# Fitting a minibinder to a RelE/ParE family toxin

How do you hold on to a surface that is oily in one place and charged right next door? Covering a leucine or a phenylalanine takes it out of water, which is usually favorable. Covering a polar group has a price, unless the binder replaces the water with a suitable partner. That is the problem posed by our target, a type II toxin-antitoxin system RelE/ParE family toxin from Parabacteroides, where the site spans helix, loop and strand.

Here is the target, which may be one domain of the protein: MAKIIEWTPTAQHNIEQITFFYQPLSSLYTAKLIRLLKASIDLLETNPQLGFVEPLLESCQVCFRSLVVGYYKIVYWIDRDIIYIAHIFDCRQSPDKLKEIAN

And here is our starting design, a helical minibinder of 83 residues: QEESEESYEEAAEAAFRAAKQIIEKDEEQGGGDISEEEEDKLFVIASFLSQLDPNSPAFQSLFQELAKNPKVAALFLEFIAQQ

In silico complex, binder last:
């Protein structure tokens, strides 16, 4: 059965910041990124274990998973019938920034 | 440092099932008519492949399944070219 997708305010802000940065540089790139993010979320709805358990967040009480899409990670967790999208993280940044956000 | 082996196997199995469903549905419908949405999904699955150990059974199984679709191969090469 498909899961319900819930976007956290942080994840929604992440995508807004990414699109505002790239839209003036390349509208084609931005559109492709949005399409791939949508496809990834659709896959998660029916394949919630598609993302790896996030090794940088293994110590957290919440079991975060990550699905890589291009240069980004979709960081999420599963609670019963709901998948919570926690962050859209740029993997070109230091991994320490991910640890800081989740703690 | 090491990923959980169970998590890795779960993710690889999920990727394999998702790819197989899309490719088999296309083959049943005569082939070559994969929608843009399905192509995007296959591209995401192919990106997952790049994260696997190429010597692992999971990589070999997923690679063989994805290689059945030449559009996936072309998208993967296009992705690499943008690197």
């Amino acid at each position: 059965m498909a899961k319900i997708i819930e976007w956290t305010p942080t994840a929604q802000h992440n995508i807004e910041q990414i699109t505002f940065f790239y839209q003036p540089l390349s509208s084609l790139y931005t559109a492709k990124l949005i399409r791939l993010l949508k496809a990834s979320i659709d896959l998660l709805e029916t394949n919630p274990q598609l993302g790896f358990v996030e090794p940088l967040l293994e110590s957290c009480q919440v079991c975060f998973r990550s699905l890589v899409v291009g240069y980004y990670k979709i960081v999420y967790w599963i609670d019963r019938d709901i998948i919570y999208i926690a962050h859209i993280f740029d993997c070109r940044q230091s991994p320490d920034k991910l640890k800081e956000i989740a703690n | 440092q090491e990923e959980s082996e169970e998590s890795y196997e779960e993710a690889a199995e999920a990727a394999f099932r998702a790819a197989k469903q899309i490719i088999e549905k296309d083959e049943e419908q005569g082939g070559g008519d994969i929608s843009e949405e399905e192509e995007d999904k296959l591209f995401v699955i192919a990106s997952f492949l790049s994260q696997l150990d190429p010597n692992s059974p999971a990589f070999q199984s997923l690679f063989q399944e994805l290689a059945k679709n030449p559009k996936v191969a072309a998208l993967f090469l296009e992705f690499i070219a943008q690197q």

Nobody has measured binding here; every structure and effect we discuss comes from a structure prediction model.

At the outset, the binder's first helix lies along the target loop from Q49 to V53. Its second helix runs past the target's helical residues R35, L36, A39, S40 and L43, and reaches target F52 and, on a strand, V68. Binder E10, E36, D40 and E78 form salt bridges. A script chooses the substitutions, and each variant is built on, and compared with, the best design so far.

## A11V, E36I and I45K

In silico, A11V, E36I and I45K together should sharply lower affinity for the target. Binder A11 normally nestles against target L50 and F52, E36 pairs with target R35, and I45 rests on target L43. The variant cannot be placed with confidence, so we have no new contacts to read. Crowding by valine, a lost salt bridge and a charge against leucine are all plausible culprits. We keep the starting design.

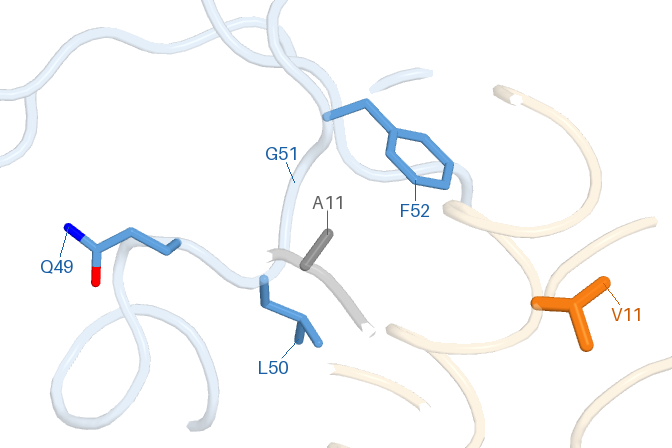
A11V near target Q49, L50, G51 and F52, with the variant laid onto the earlier pose; in the close-ups, the old side chain is gray, the new one orange and target residues blue. Dashes in these pictures mark polar contacts in a single prediction; only those that persist from model to model count as bonds in the text.

## F43I and Q51P

With F43I and Q51P, predicted binding to the target drops. Both sit in the binder's second helix, where F43 covers target L36 and Q51 meets target V68. Again, no reliable pose emerges. Proline lacks the backbone NH that a helix uses for hydrogen bonding, making it a natural suspect, but we cannot separate its effect from the isoleucine's.

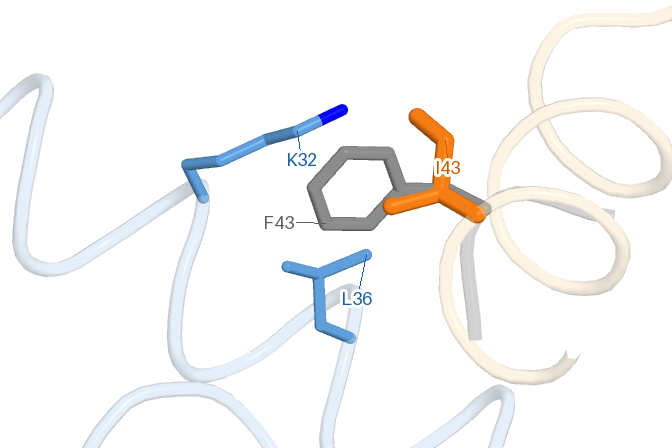
F43I beside target K32 and L36.

## F43Y

Per the model, F43Y probably leaves affinity for the target about where it is. Tyrosine lies against target L36 just as phenylalanine does. The ring seems to do the same job, while the added hydroxyl finds no target partner. We stay with phenylalanine.

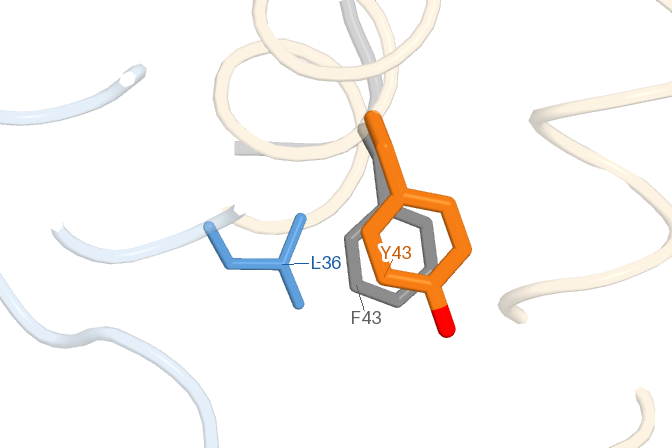
F43Y beside target L36.

## A14S and F43M

For binding to the target, the pairing of A14S and F43M is predicted to be neutral. In the first helix, serine keeps alanine's contact with target L50 and also reaches target Q49. Methionine takes over on target L36, suggesting that this contact can do without a ring. Binder R17 gains a hydrogen bond to target N47, yet there is no net benefit, and neither substitution is kept.

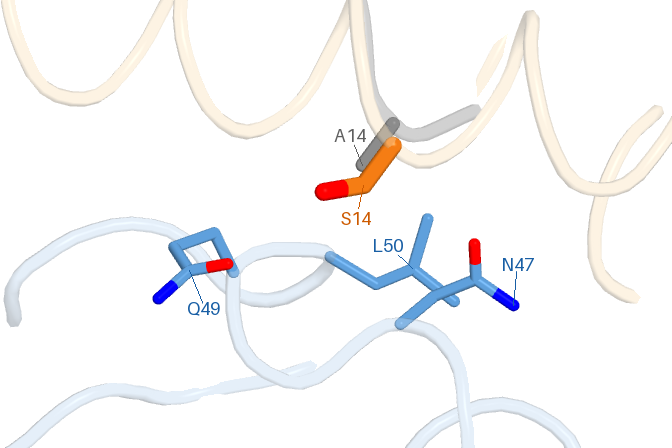
A14S with target N47, Q49 and L50.

## Q83N

The Q83N variant is expected to bind the target about as well. This is the binder's last residue. Glutamine only grazes target Y71, and the shorter asparagine has no lasting contact, so there seems little to lose. Binder F48 picks up target L67, with no evident payoff, and we set the variant aside.

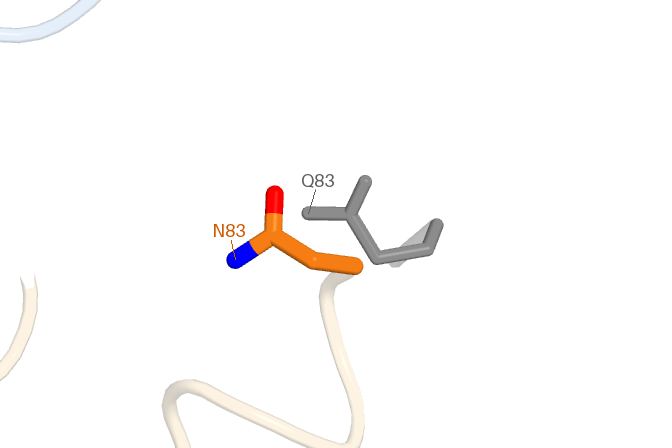
Q83N, with the old binder laid onto the new pose and no target residue near enough to draw.

## A11N

A11N probably makes no difference to predicted binding, although the chemistry changes. Alanine touches target L50 and F52; asparagine keeps F52 and hydrogen-bonds to the backbone of target Q49 and G51. Binder D40 gains a salt bridge to target K32, while binder S7 loses its hydrogen bond to the backbone of target V53. This looks like an even trade, especially since burying an amide means stripping off its water. Alanine stays.

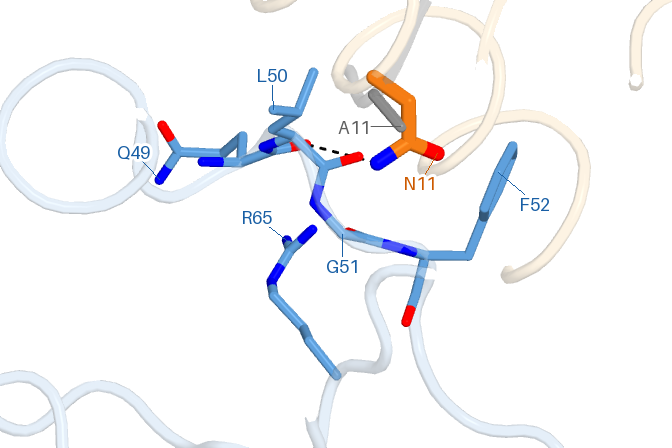
A11N with target Q49, L50, G51, F52 and R65.

## S4E, F43L and D53N

In silico, S4E, F43L and D53N together should not appreciably alter affinity. Near the binder's start, S4 hardly reaches target E58, whereas glutamate rests on target P55. Leucine at 43 only brushes target K32 and L36, a looser fit than phenylalanine's, and binder loop position 53 stays clear of the target. Binder F48 adds contacts with target L50, L67 and V68, so gains may offset losses. The starting design still stands.

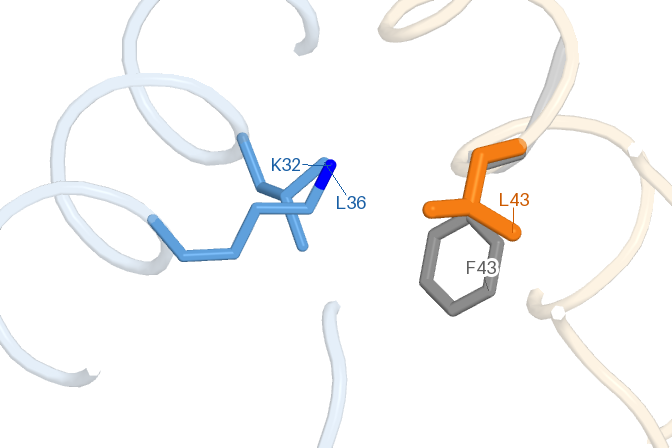
F43L beside target K32 and L36.

## E10S and D40V

Given E10S and D40V, modelled binding drops steeply. Binder E10 touches target Q49 and pairs with target R65; binder D40 lies against target R35 and L36 and pairs with that arginine. Neither serine nor valine can replace a negative charge, and the variant has no trustworthy pose. The lost salt bridges are a reasonable explanation, though we cannot say which matters more.

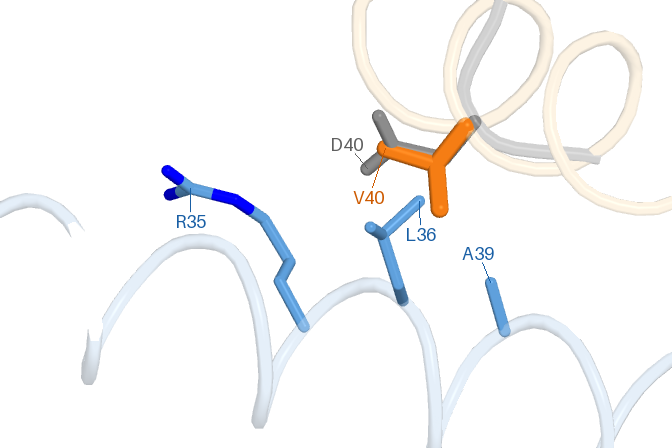
D40V with target R35, L36 and A39.

## F48Y

Per the model, F48Y probably boosts affinity for the target. Phenylalanine, in the second helix, leans on target F52. Tyrosine keeps that contact, fits against target L50, L67 and V68, and hydrogen-bonds to the backbone of target L50 and F52. Binder L52 also reaches target F52, while binder E10 lets go of target Q49.

Why should a hydroxyl help here, when it does nothing at position 43? Most likely because here it has partners: the ring sits among hydrophobic side chains while its tip satisfies the loop's polar backbone. This becomes the best design so far.

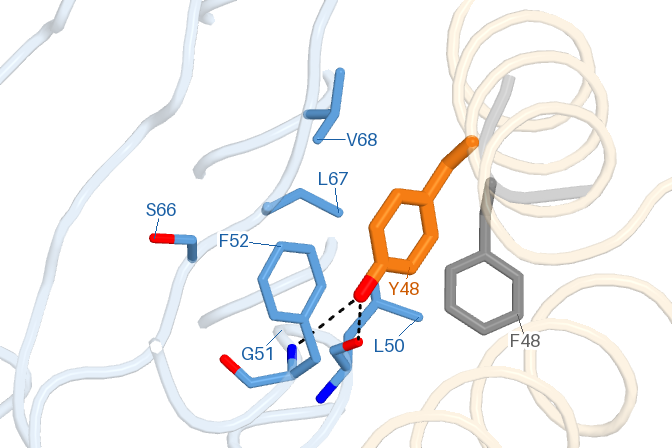
F48Y among target L50, G51, F52, S66, L67 and V68.

## A15G and Q51Y

For binding to the target, A15G with Q51Y is predicted to be beneficial. Position 15, in the first helix, only skims target L50 as either alanine or glycine. In the current design, binder Q51 makes glancing contact with target V68 and G70, whereas tyrosine settles against target F52 and V68. Binder S7 gains contact with target F52 as A11 loses it, and binder E37 comes near the like-charged target D42. A broad ring on a hydrophobic patch is the likelier source of the gain, but the substitutions are not tested apart. We carry both forward.

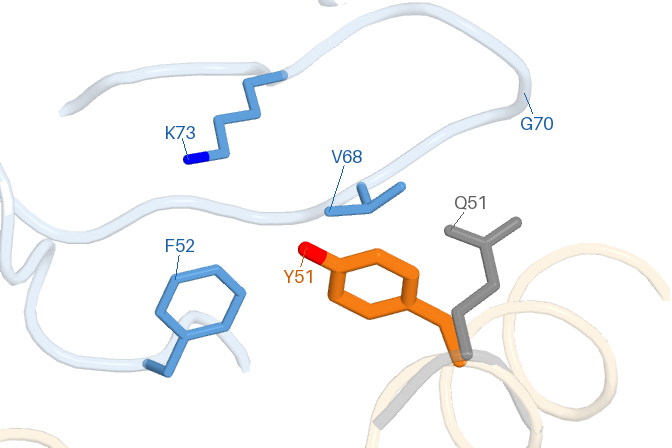
Q51Y with target F52, V68, G70 and K73.

## E3L, K41I and F43K

The variant with E3L, K41I and F43K is expected to bind the target far worse. Binder E3 scarcely meets target E58, but K41 lies across target A39 and L43, and F43 covers target L36. No dependable pose remains. Lysine at 43 would put a charge where only uncharged, largely hydrophobic residues have been tolerated, and the short, branched isoleucine may not reproduce lysine's reach at 41. Either could contribute, and we discard the set.

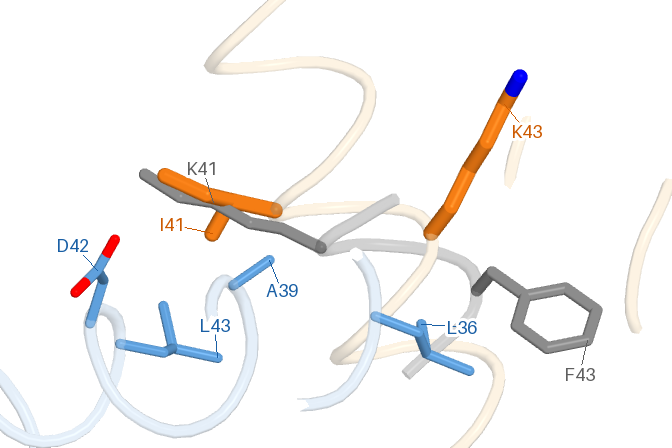
K41I and F43K with target L36, A39, D42 and L43.

## Q1S, S7N and A14V

Together, Q1S, S7N and A14V probably improve binding, according to the prediction. Serine at the binder's tip gives up Q1's backbone hydrogen bond to target E58. Asparagine at 7 does what serine did, touching target F52 and V53 and hydrogen-bonding to the V53 backbone. Valine at 14 extends alanine's contact from target L50 to Q49.

Elsewhere, binder A11 regains target F52, S4 loses a hydrogen bond to target E58, and D40 no longer presses against target R35, though their salt bridge remains. Perhaps the first helix sits more snugly. Serine at 14 also reached Q49, without a gain, so that contact alone is an unlikely explanation. All three substitutions go forward.

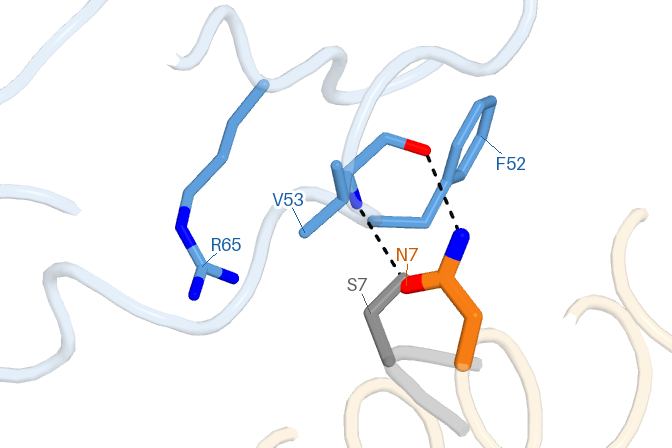
S7N with target F52, V53 and R65.

## D53N, N69R and I80A

In silico, D53N, N69R and I80A should leave affinity essentially unchanged. These positions, in the binder's loops and fourth helix, have no sustained target contact before or after. Binder E78 pairs with target K32, F79 meets target L36, and Q83 meets target Y71, but these additions bring no predicted advantage. We keep the previous design.

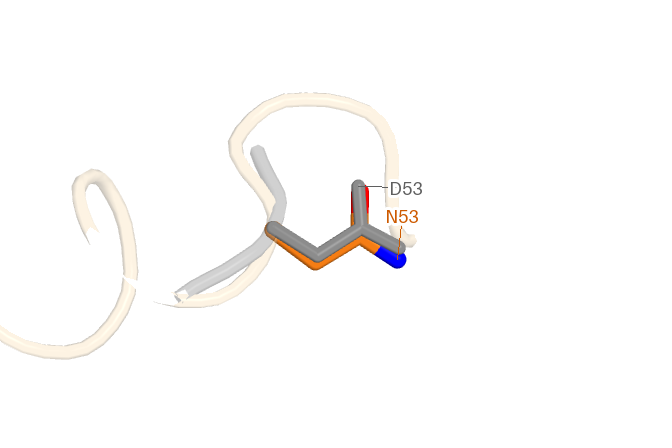
D53N, with no target residue near enough to draw.

## F63L, L77K and Q83N

Given F63L, L77K and Q83N, computed binding rises. The positions lie in the binder's third helix, fourth helix and tail, and none holds a steady contact with the target in either design. The contacts do not explain this result. Q83N alone was neutral earlier, so we might suspect an effect of the other two on the binder's own fold, but that is speculation. The variant becomes the best design so far.

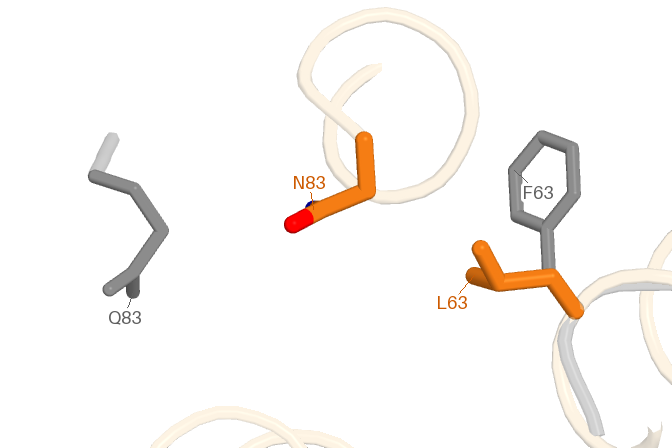
F63L and Q83N, with no target residue near enough to draw.

## D33N, F43L and D53N

Per the model, D33N, F43L and D53N probably lower affinity a great deal. Binder loop positions 33 and 53 remain off the target, and leucine, like phenylalanine, touches target L36. But the whole pose shifts. Binder N7 loses target F52 and V53, backbone hydrogen bond included. Binder F16 meets target L36, and E5 pairs with target K73 while approaching the like-charged target E54. Losing the hold on the loop may be the cost. F43L and D53N were tolerated in an earlier combination, so D33N or the changed background may matter. None is kept.

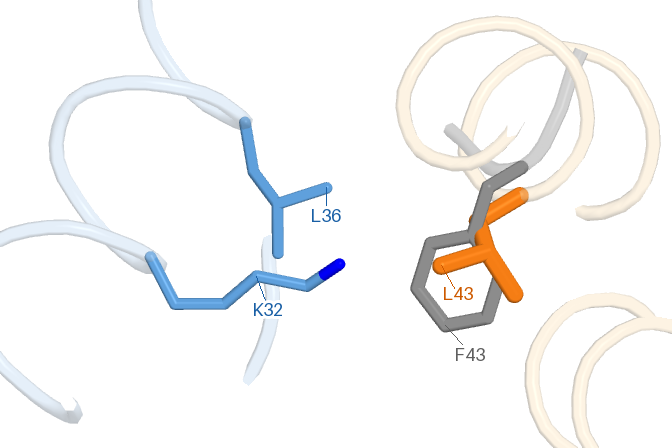
F43L beside target K32 and L36.

## D40E

For binding to the target, D40E is predicted to be neutral. Glutamate preserves aspartate's salt bridge with target R35, and its longer chain adds contact with target R35 and L36. This suggests that either length can deliver the negative charge. Aspartate stays.

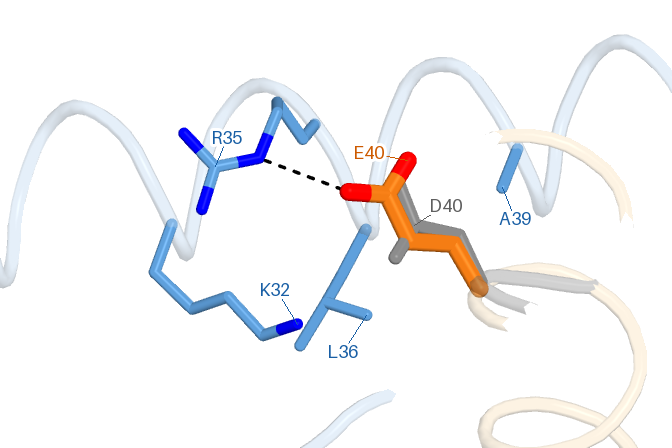
D40E with target K32, R35, L36 and A39.

## K41E, Y48K and Y51R

The variant carrying K41E, Y48K and Y51R is expected to bind much worse. Binder K41 lies on target A39 and L43, Y48 occupies the patch formed by target L50, F52, L67 and V68, and Y51 covers target V68. The model finds no convincing pose. We have swapped two rings for positive charges on a hydrophobic surface, removed the hydroxyl that bonds to the loop backbone, and reversed a charge near target D42. Any of these could hurt, so the blame stays unassigned and the variant is dropped.

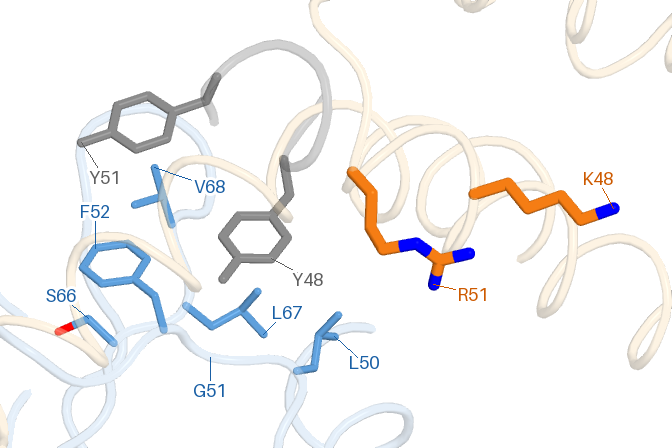
Y48K and Y51R with target L50, G51, F52, S66, L67 and V68, the variant laid onto the earlier pose.

## G32A and F43L

G32A with F43L probably impairs binding severely, in the model. Binder loop position 32 stays away from the target, while leucine trades phenylalanine's firm contact on target L36 for a light touch on target K32 and L36. The pose shifts again: binder N7 loses its packing and hydrogen bond at target F52 and V53, and binder E5 ends up by target E54, P55 and K73. F43L is common to both shifted variants, hinting that this background depends on phenylalanine. Each also alters the binder's loop at 32 or 33, however, so the cause remains open. We keep neither substitution.

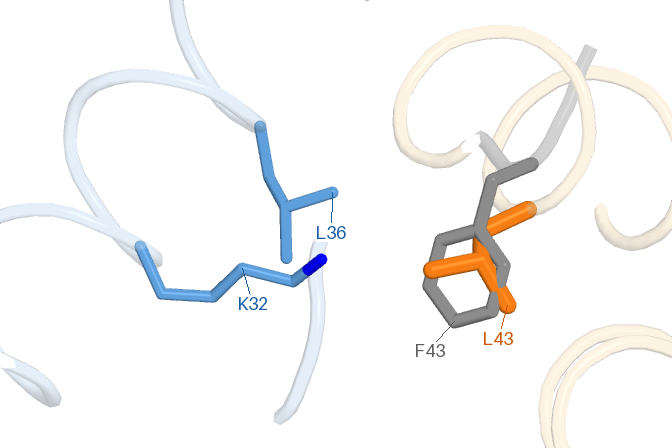
F43L with target K32 and L36.

## S50I

In silico, S50I should not alter affinity much. Although position 50 is in the second helix, neither serine nor isoleucine stays in touch with the target. Neighboring binder Y51 regains target F52, without a net benefit. Extra hydrophobic bulk apparently earns nothing with no surface to cover, and serine stays.

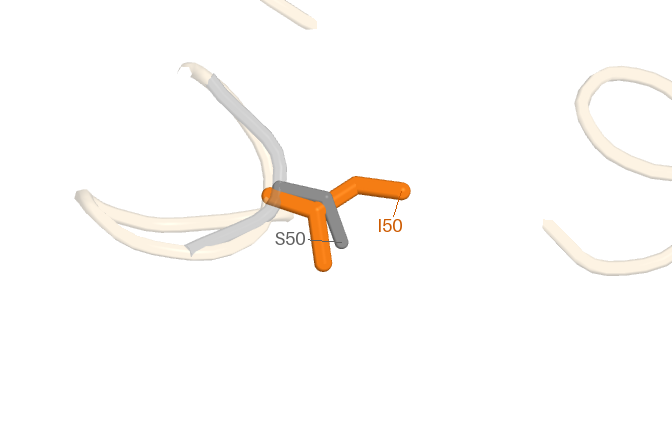
S50I, with no target residue near enough to draw.

## What this target wants from a binder

The best design overall carries Q1S, S7N, A14V, A15G, F48Y, Q51Y, F63L, L77K and Q83N. It is predicted to bind far better than the start, with a confidently modelled interface.

Its sequence is: SEESEENYEEAAEVGFRAAKQIIEKDEEQGGGDISEEEEDKLFVIASYLSYLDPNSPAFQSLLQELAKNPKVAALFKEFIAQN

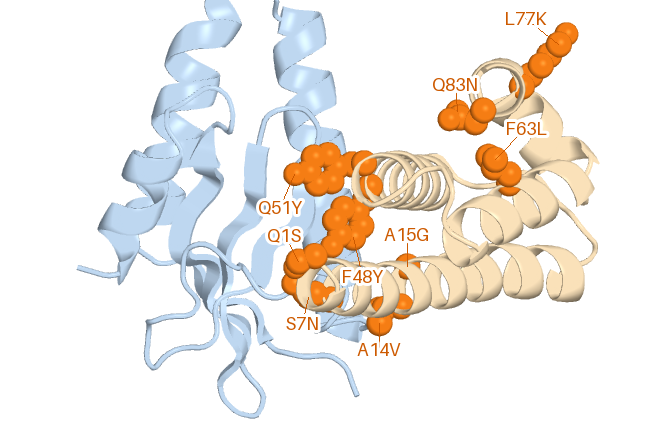
The final complex, with the target pale blue, the binder pale orange and side chains that differ from the start as orange spheres.

The predictions favor surrounding the target loop at L50 to V53 with close packing and backbone hydrogen bonds. The clearest lesson is tyrosine at binder position 48, the only substitution to improve predicted binding on its own. Beside it, the favored design has an aromatic Y51 on target V68 and a hydrophobic L52 on target F52. From the first helix, Y8 and a compact A11 also meet target F52, V14 covers target Q49 and L50, and a small polar residue at 7 bonds to the backbone of target V53.

Along the target helix, the predictions favor an acidic residue at binder position 40, facing target R35, and a sizeable hydrophobic side chain at 43, on target L36. Phenylalanine is the safe choice there; tyrosine and methionine are tolerated in the starting background, and leucine is risky. Binder V44, I45 and the long chain of K41 cover target L43 and its surroundings.

As for what to avoid, the evidence comes from combined substitutions, so hold it loosely. The predictions disfavor variants that put charges at binder positions 43, 45, 48 or 51, place proline in the second helix, strip away the acidic partners of the target's arginines, or shift the first helix's hold on the target loop.